Antibody variants against an HTH cro/C1-type domain-containing protein

The target is a protein containing a cro/C1-type helix-turn-helix (HTH) domain. Its sequence is: MNIKNQTQDRQQILIDLYMQYLLNEITLGQLLAYLRKNILSMSQEQYANLVGISRRTLTDIEQDKGKLTQSVLDKVFKPLGLKAGLVPTHEHIVKKIIKPLE

The binder is an antibody Fv with these starting sequences: VH: EVQLVESGGGLVQPGGSLRLSCAASGFYIQVQAMNWVRQAPGKGLEWVGEIDGETDGTTTHYAESVKGRFTISRDDSKNSLYLQMNSLKTEDTAVYYCARMVKQKSSSGGLSKFFDPWGQGTTVTVSS VL: DIVMTQTPLSLSVTPGQPASISCKSSQSVLDSDGNTYLNWVLQKPGQSPQRLIYEVSKRHSGVPDRFSGSGSGTDFTLKISRVEAEDVGVYYCMQAVSNPTFGQGTKLEIK

Predicted structure:
């Protein structure tokens, strides 16, 4: 198996999951948990230490519980190359944004 | 396109075993909770069990009527869900559906959970 | 387990007339996080179940606005303002607070 092909497969998985998140097909917590486990291969304890939050806070985030500040979101998603931002609430608008422009 | 396709149904004698498969496409099966729901002839829907990829583990839950006899598993590399049915009884005769339990953010700020999609079903007949 | 009880179990309705289906749960389907996981599912003759209503009252995409859900706590209602021939089938309420459970189903027929 070619190393480039594995890297492209991981990038495609990231893109696919992020598109599902944008389309509200998965939650922010499900996105984070999947990427932490399957792209970074880290436990909650390891990841919480990496991003500087408690394990309880990470568990709450991944279970879609509690209230999150933008600061916490930016810390938590930074190792994944993501940051907090605005996502349109209407699916048809999201679909127009993610389609290629001519 | 998000799709679920069941297979593996058939005729089996009481006390026998059967393994059902559900092939998923259009999403990664380990992200959402996956479920088996059955429907006996002329009867209503009955939840059988679920497999969920919780934060640091995989968790299964079963209806009391199948606990200890049925096992749900998944193969993430094949994007497939399985139902191993052992010690089958005539009461297990049904159409078996796989279904994804979607969890999503509600427009009102909370969470929503619902089954989508449902597969087309596979028929299991347990008869002497 | 949360027991879901539907009434009536069968309805025969003249086209254009309203229909109403009651669903009662044995305990609250309001989760501790404030989410109400009450769904309605439709199974048309010879078909797999399909999504209809989620979060008590929200219609899934493609569901006509003649379908409306309401209720709170343990008492829920599905209404069809004007029944059409395509509405025939069996309607199930379902909760997803815990291990999912379904009502017995309500068969809707055209008279």
């Amino acid at each position: 198996m070619n190393i480039k092909n594995q890297t492209q497969d991981r990038q495609q998985i990231l893109i696919d999951l992020y598109m599902q998140y944008l389309l509200n097909e998965i939650t922010l917590g499900q996105l984070l948990a999947y990427l932490r486990k399957n792209i970074l291969s880290m436990s909650q304890e390891q990841y919480a230490n990496l991003v500087g939050i408690s394990r309880r806070t990470l568990t709450d985030i991944e279970q879609d519980k509690g209230k999150l500040t933008q600061s916490v979101l930016d810390k938590v998603f930074k190792p994944l190359g993501l940051k907090a931002g605005l996502v349109p609430t209407h699916e048809h608008i999201v679909k127009k944004i993610i389609k290629p422009l001519e | 396109e998000v799709q679920l396709v069941e297979s593996g149904g058939g005729l089996v004698q009481p006390g026998g075993s059967l393994r059902l498969s559900c092939a998923a496409s259009g999403f990664y099966i380990q992200v959402q909770a996956m479920n088996w729901v059955r429907q006996a002839p002329g009867k209503g829907l009955e939840w059988v069990g679920e497999i969920d990829g919780e934060t640091d583990g995989t968790t299964t839950h079963y209806a009391e009527s199948v606990k200890g006899r049925f096992t749900i598993s998944r193969d993430d590399s094949k994007n497939s869900l399985y139902l191993q049915m052992n010690s089958l009884k005539t009461e297990d005769t049904a159409v078996y559906y796989c279904a994804r339990m979607v969890k999503q953010k509600s427009s009102s700020g909370g969470l929503s959970k619902f089954f989508d999609p449902w597969g087309q079903g596979t028929t299991v007949t347990v008869s002497s | 387990d949360i027991v879901m009880t539907q009434t009536p179990l069968s309805l025969s309705v003249t086209p254009g007339q309203p229909a109403s289906i009651s669903c009662k749960s044995s305990q609250s389907v309001l989760d501790s996080d404030g989410n109400t996981y009450l769904n309605w599912v439709l199974q048309k003759p010879g078909q797999s179940p399909q999504r209809l209503i989620y979060e008590v009252s929200k219609r899934h995409s493609g569901v006509p606005d003649r379908f409306s859900g309401s209720g709170s706590g343990t008492d829920f209602t599905l209404k069809i303002s004007r029944v059409e021939a395509e509405d025939v089938g069996v309607y199930y309420c379902m909760q997803a607070v815990s291990n999912p459970t379904f009502g017995q189903g309500t068969k809707l027929e055209i008279k």

The site on the target combines helical residues, including Asp16, Tyr34 and Arg36, with loop residues such as Asn24, Thr27 and Asp64. Numbering runs sequentially along each chain and follows no antibody scheme. All structures here are computer models, and all effects on binding are predicted from them, not measured. Each mutant is made from, and compared with, the current lead, meaning the best design so far.

The first mutant has glutamate in place of light-chain Asp33, and it scores above the starting design. The aspartate, in CDR-L1, has no consistent contact with the target, whereas glutamate lies against target Lys65. The extra methylene group probably helps the acidic side chain reach the lysine. This mutant becomes the current lead.

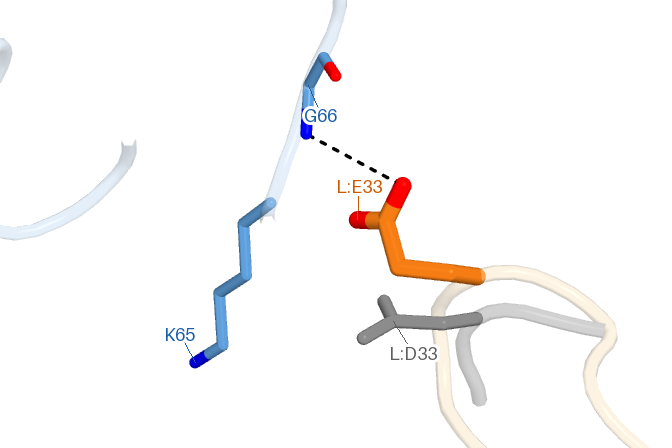
Glutamate in place of light-chain Asp33 near target Lys65 and Gly66, with the old side chain gray, the new one orange and target residues blue. Only one of the repeated predictions is pictured each time, with dashes for its possible hydrogen bonds; the description keeps to bonds found in a majority of the models.

Proline in place of heavy-chain Gln32 is predicted to be beneficial. The glutamine, in CDR-H1, hydrogen-bonds to target Gln30 and the backbone of target Glu25, while proline only grazes that Gln30. The antibody also shifts on the target. Heavy-chain Arg100 gains a salt bridge to target Glu25, heavy-chain Asp56 loses one to target Arg36, and heavy-chain Val31 loses a backbone hydrogen bond. These exchanges do not readily explain the gain, though proline may help by stiffening the loop. The mutation is carried forward.

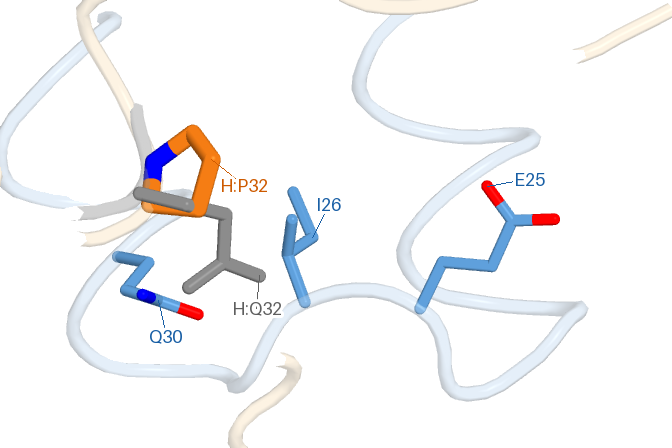
Proline in place of heavy-chain Gln32, with target Glu25, Ile26 and Gln30.

Glycine in place of heavy-chain Thr55 is strongly favored by the calculation. In the current lead, this CDR-H2 threonine rests on target Ala33. With glycine the antibody repositions, and the backbone at this position hydrogen-bonds to target Arg36. Neighboring heavy-chain Asp56 regains its salt bridge to that arginine and packs against target Ser43. Heavy-chain Gln30 moves its hydrogen bond from target Tyr34 to Asn38, and the heavy-chain Arg100 salt bridge disappears. Having no side chain, glycine plausibly gives the loop the room and flexibility to settle against the target. It joins the current lead.

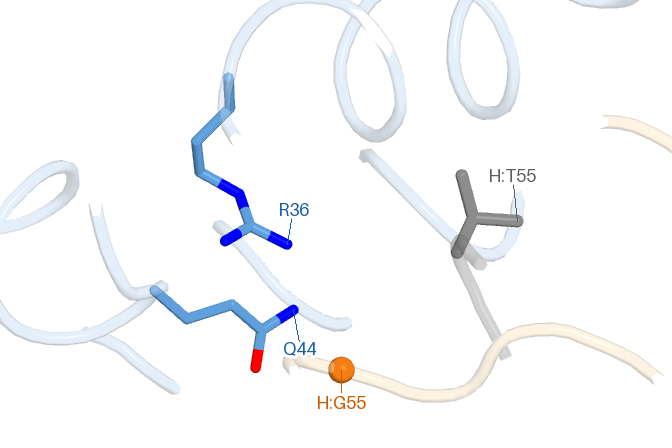
Glycine in place of heavy-chain Thr55, with target Arg36 and Gln44 and the old binder overlaid on the new pose.

Serine in place of heavy-chain Gln30 is predicted to be neutral. Glutamine lies against target Tyr34 and hydrogen-bonds to target Asn38, whereas the shorter serine just brushes the tyrosine. The lost bond seems to be worth little, as is common where water can take over as a partner. Glutamine stays.

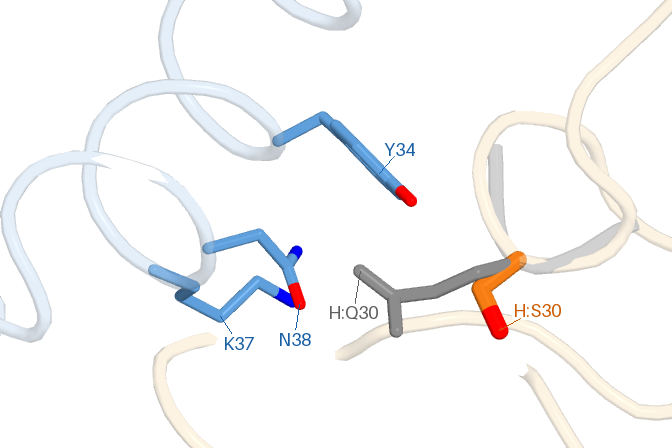
Serine in place of heavy-chain Gln30, with target Tyr34, Lys37 and Asn38.

With glutamate in place of heavy-chain Gln30, the mutant scores about level with the current lead. Glutamate has nearly the shape of glutamine and keeps both the packing against target Tyr34 and the hydrogen bond to target Asn38. Its charge brings no evident advantage, and it is not adopted.

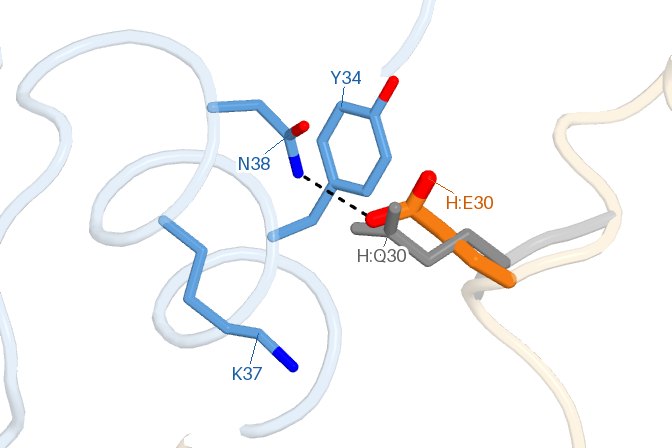
Glutamate in place of heavy-chain Gln30, with target Tyr34, Lys37 and Asn38.

Tyrosine in place of light-chain Glu33 is neither favored nor disfavored by the calculation. In the current lead, the glutamate now only skims target Lys65 and Gly66. Tyrosine makes fuller contact with the lysine, but this apparently adds little at the edge of the interface. Glutamate is retained.

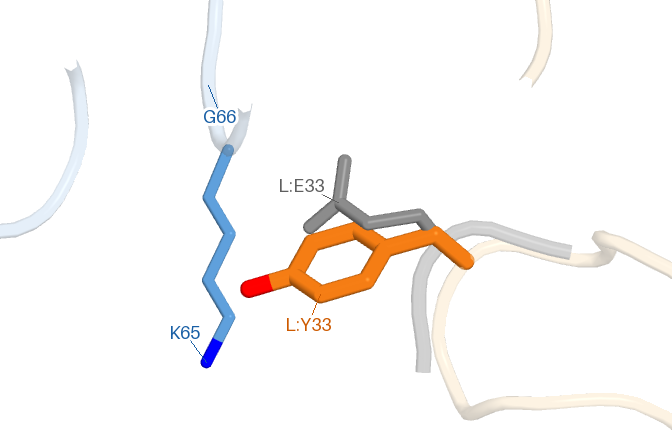
Tyrosine in place of light-chain Glu33, with target Lys65 and Gly66.

The mutant with tyrosine in place of heavy-chain Gly55 is far less likely to bind, by the model. The ring meets target Ala33 and Gln63, and heavy-chain Glu54 gains a salt bridge to target Lys37. However, the backbone bond to target Arg36 is lost, as are heavy-chain Asp56's contact with target Ser43 and its bond to the target Gln44 backbone. The bulky ring appears to unseat the loop at a cost the new contacts cannot repay. Glycine stays.

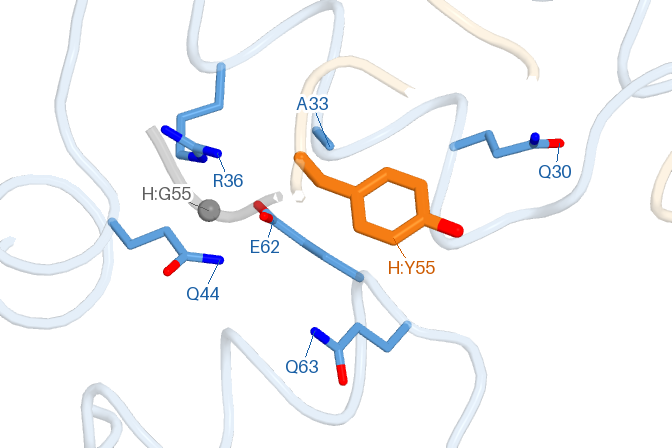
Tyrosine in place of heavy-chain Gly55, with target residues including Ala33, Arg36, Gln44 and Gln63.

Methionine in place of heavy-chain Gln30 leaves predicted binding about the same. It still lies against target Tyr34 but makes no hydrogen bond to Asn38. Elsewhere, heavy-chain Tyr28 leaves target Tyr34, and heavy-chain Gly55 gains a backbone bond to target Lys37. The position seems to accept polar and nonpolar side chains alike, and the current lead is unchanged.

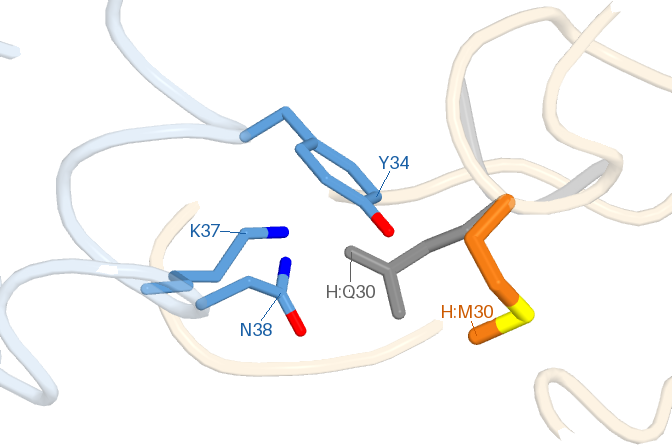
Methionine in place of heavy-chain Gln30, with target Tyr34, Lys37 and Asn38.

Serine in place of heavy-chain Asp56 is predicted to be deleterious. Aspartate forms a salt bridge with target Arg36, fits against target Ser43 and Gln44, and hydrogen-bonds to the latter's backbone. Serine makes only faint contact with target Gln63, and heavy-chain Gly55 loses its bond to the arginine. New contacts from heavy-chain Glu54 to target Lys37 and Asn38 do not compensate, suggesting that the aspartate's carboxylate anchors this loop. The mutation is dropped.

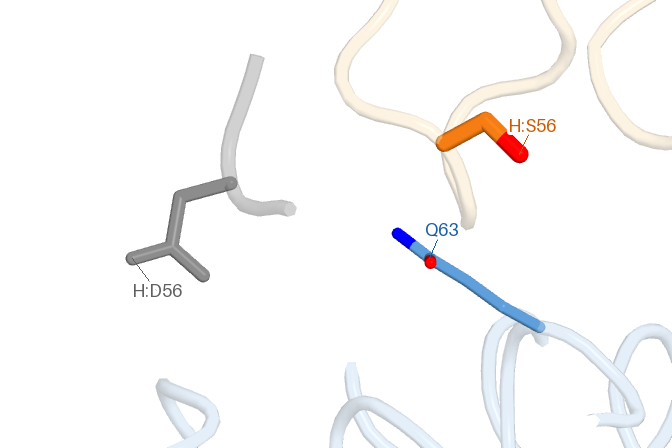
Serine in place of heavy-chain Asp56, with target Gln63 and the old binder overlaid on the new pose.

Glutamate in place of heavy-chain Val102 scores below the current lead. This CDR-H3 position contacts the target only lightly, at Glu25 with valine and at Asn24 with glutamate. Yet heavy-chain Lys105 loses its backbone bond to target Asn24, and heavy-chain Gln30 its bond to target Asn38. A negative charge near target Glu25 may be repelled, disturbing the loop. Valine is kept.

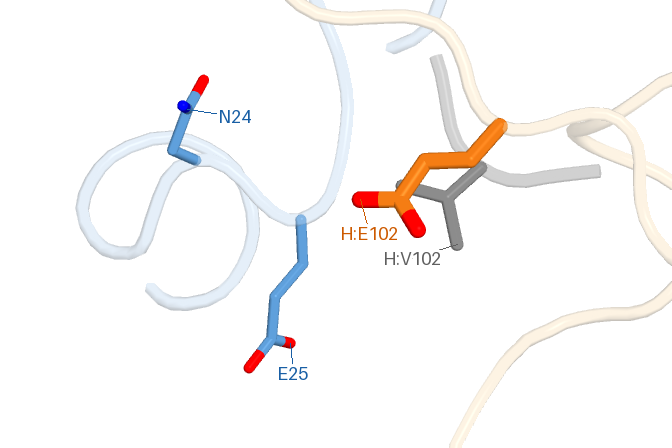
Glutamate in place of heavy-chain Val102, with target Asn24 and Glu25.

Isoleucine in place of heavy-chain Gly55 is greatly inferior by the score. Like threonine, it sits on target Ala33 and lacks the backbone bond to target Arg36. Heavy-chain Tyr28 and Val31 lose their packing against target Tyr34 and Ile26, respectively, although the heavy-chain Arg100 salt bridge returns. A side chain that branches so near the backbone probably crowds this spot, and the mutant is set aside.

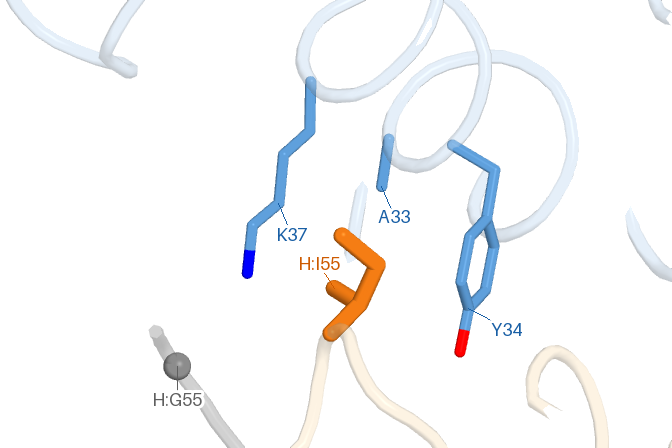
Isoleucine in place of heavy-chain Gly55, with target Ala33, Tyr34 and Lys37 and the old binder overlaid on the new pose.

Glutamate in place of heavy-chain Gly55 is disfavored by the calculation. It hydrogen-bonds to target Gln30 and lies against target Glu62, but the backbone bond to target Arg36 is gone. Heavy-chain Asp56 also loses its salt bridge, its contact with target Ser43 and its bond to target Gln44. Flexibility may make glutamate less costly than tyrosine or isoleucine, yet it too seems to displace the loop. Glycine remains.

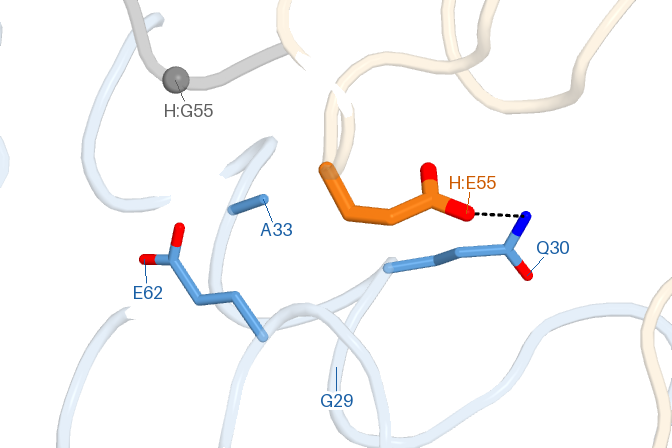
Glutamate in place of heavy-chain Gly55, with target Gly29, Gln30, Ala33 and Glu62.

With glutamine in place of heavy-chain Lys103, the mutant scores far below the current lead. Lysine runs along target Thr27 and Gln30 and forms a salt bridge with target Asp64. Glutamine keeps the threonine contact but offers the aspartate only a hydrogen bond. The positive charge therefore appears to be what matters most, and lysine is retained.

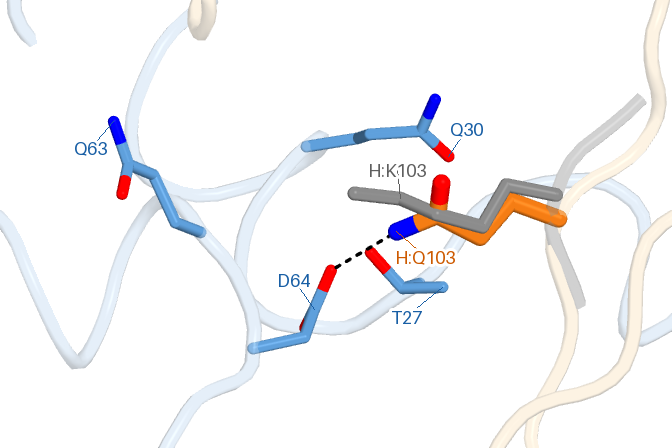
Glutamine in place of heavy-chain Lys103, with target Thr27, Gln30, Gln63 and Asp64.

Tyrosine in place of heavy-chain Leu111 is predicted to be neutral. Both side chains rest against target Asp64, and the larger ring also reaches target Thr27. Heavy-chain Lys103 meanwhile trades packing against target Gln30 for packing against Asp64. There seems to be room for the ring but little reward, so leucine stays.

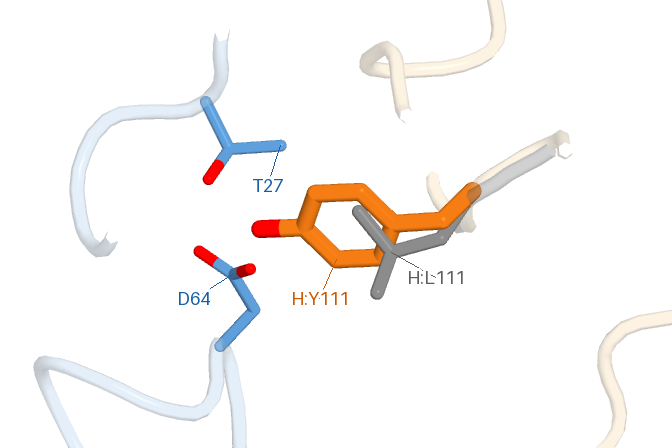
Tyrosine in place of heavy-chain Leu111, with target Thr27 and Asp64.

The best design overall carries light-chain Glu33 with heavy-chain Pro32 and Gly55. It scores far above the start, and its interface is modelled with confidence. Its sequences are: VH: EVQLVESGGGLVQPGGSLRLSCAASGFYIQVPAMNWVRQAPGKGLEWVGEIDGEGDGTTTHYAESVKGRFTISRDDSKNSLYLQMNSLKTEDTAVYYCARMVKQKSSSGGLSKFFDPWGQGTTVTVSS VL: DIVMTQTPLSLSVTPGQPASISCKSSQSVLDSEGNTYLNWVLQKPGQSPQRLIYEVSKRHSGVPDRFSGSGSGTDFTLKISRVEAEDVGVYYCMQAVSNPTFGQGTKLEIK

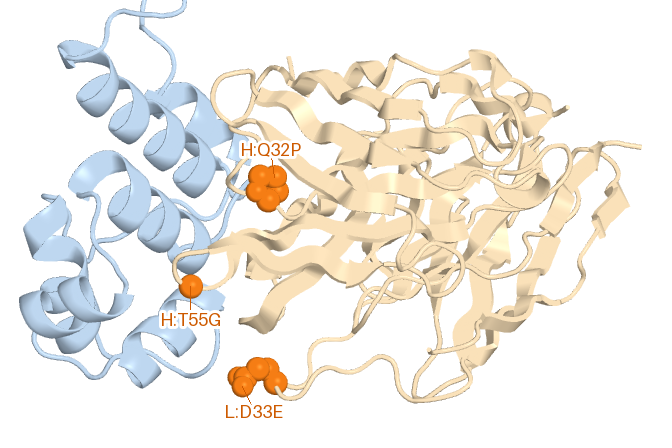
The final complex, with the target pale blue, the binder pale orange and side chains that differ from the start as orange spheres.

The predictions favor an interface carried by the heavy chain, with an acidic side chain at position 56 facing target Arg36 and a basic one at position 103 facing target Asp64. At heavy-chain position 55 they prefer glycine to every alternative tried. They also favor proline over glutamine at heavy-chain position 32 and glutamate over aspartate at light-chain position 33, though neither ends up in close contact. Heavy-chain Tyr28 and Val31 cover a largely hydrophobic patch of target Ile13, Leu17, Ile26 and Tyr34, but no mutant tests them. Heavy-chain positions 30 and 111 tolerate the substitutions tried. By the model, the changes to avoid in the heavy chain are a side chain at position 55, loss of charge at 56 or 103, and an acidic residue at 102, beside target Glu25.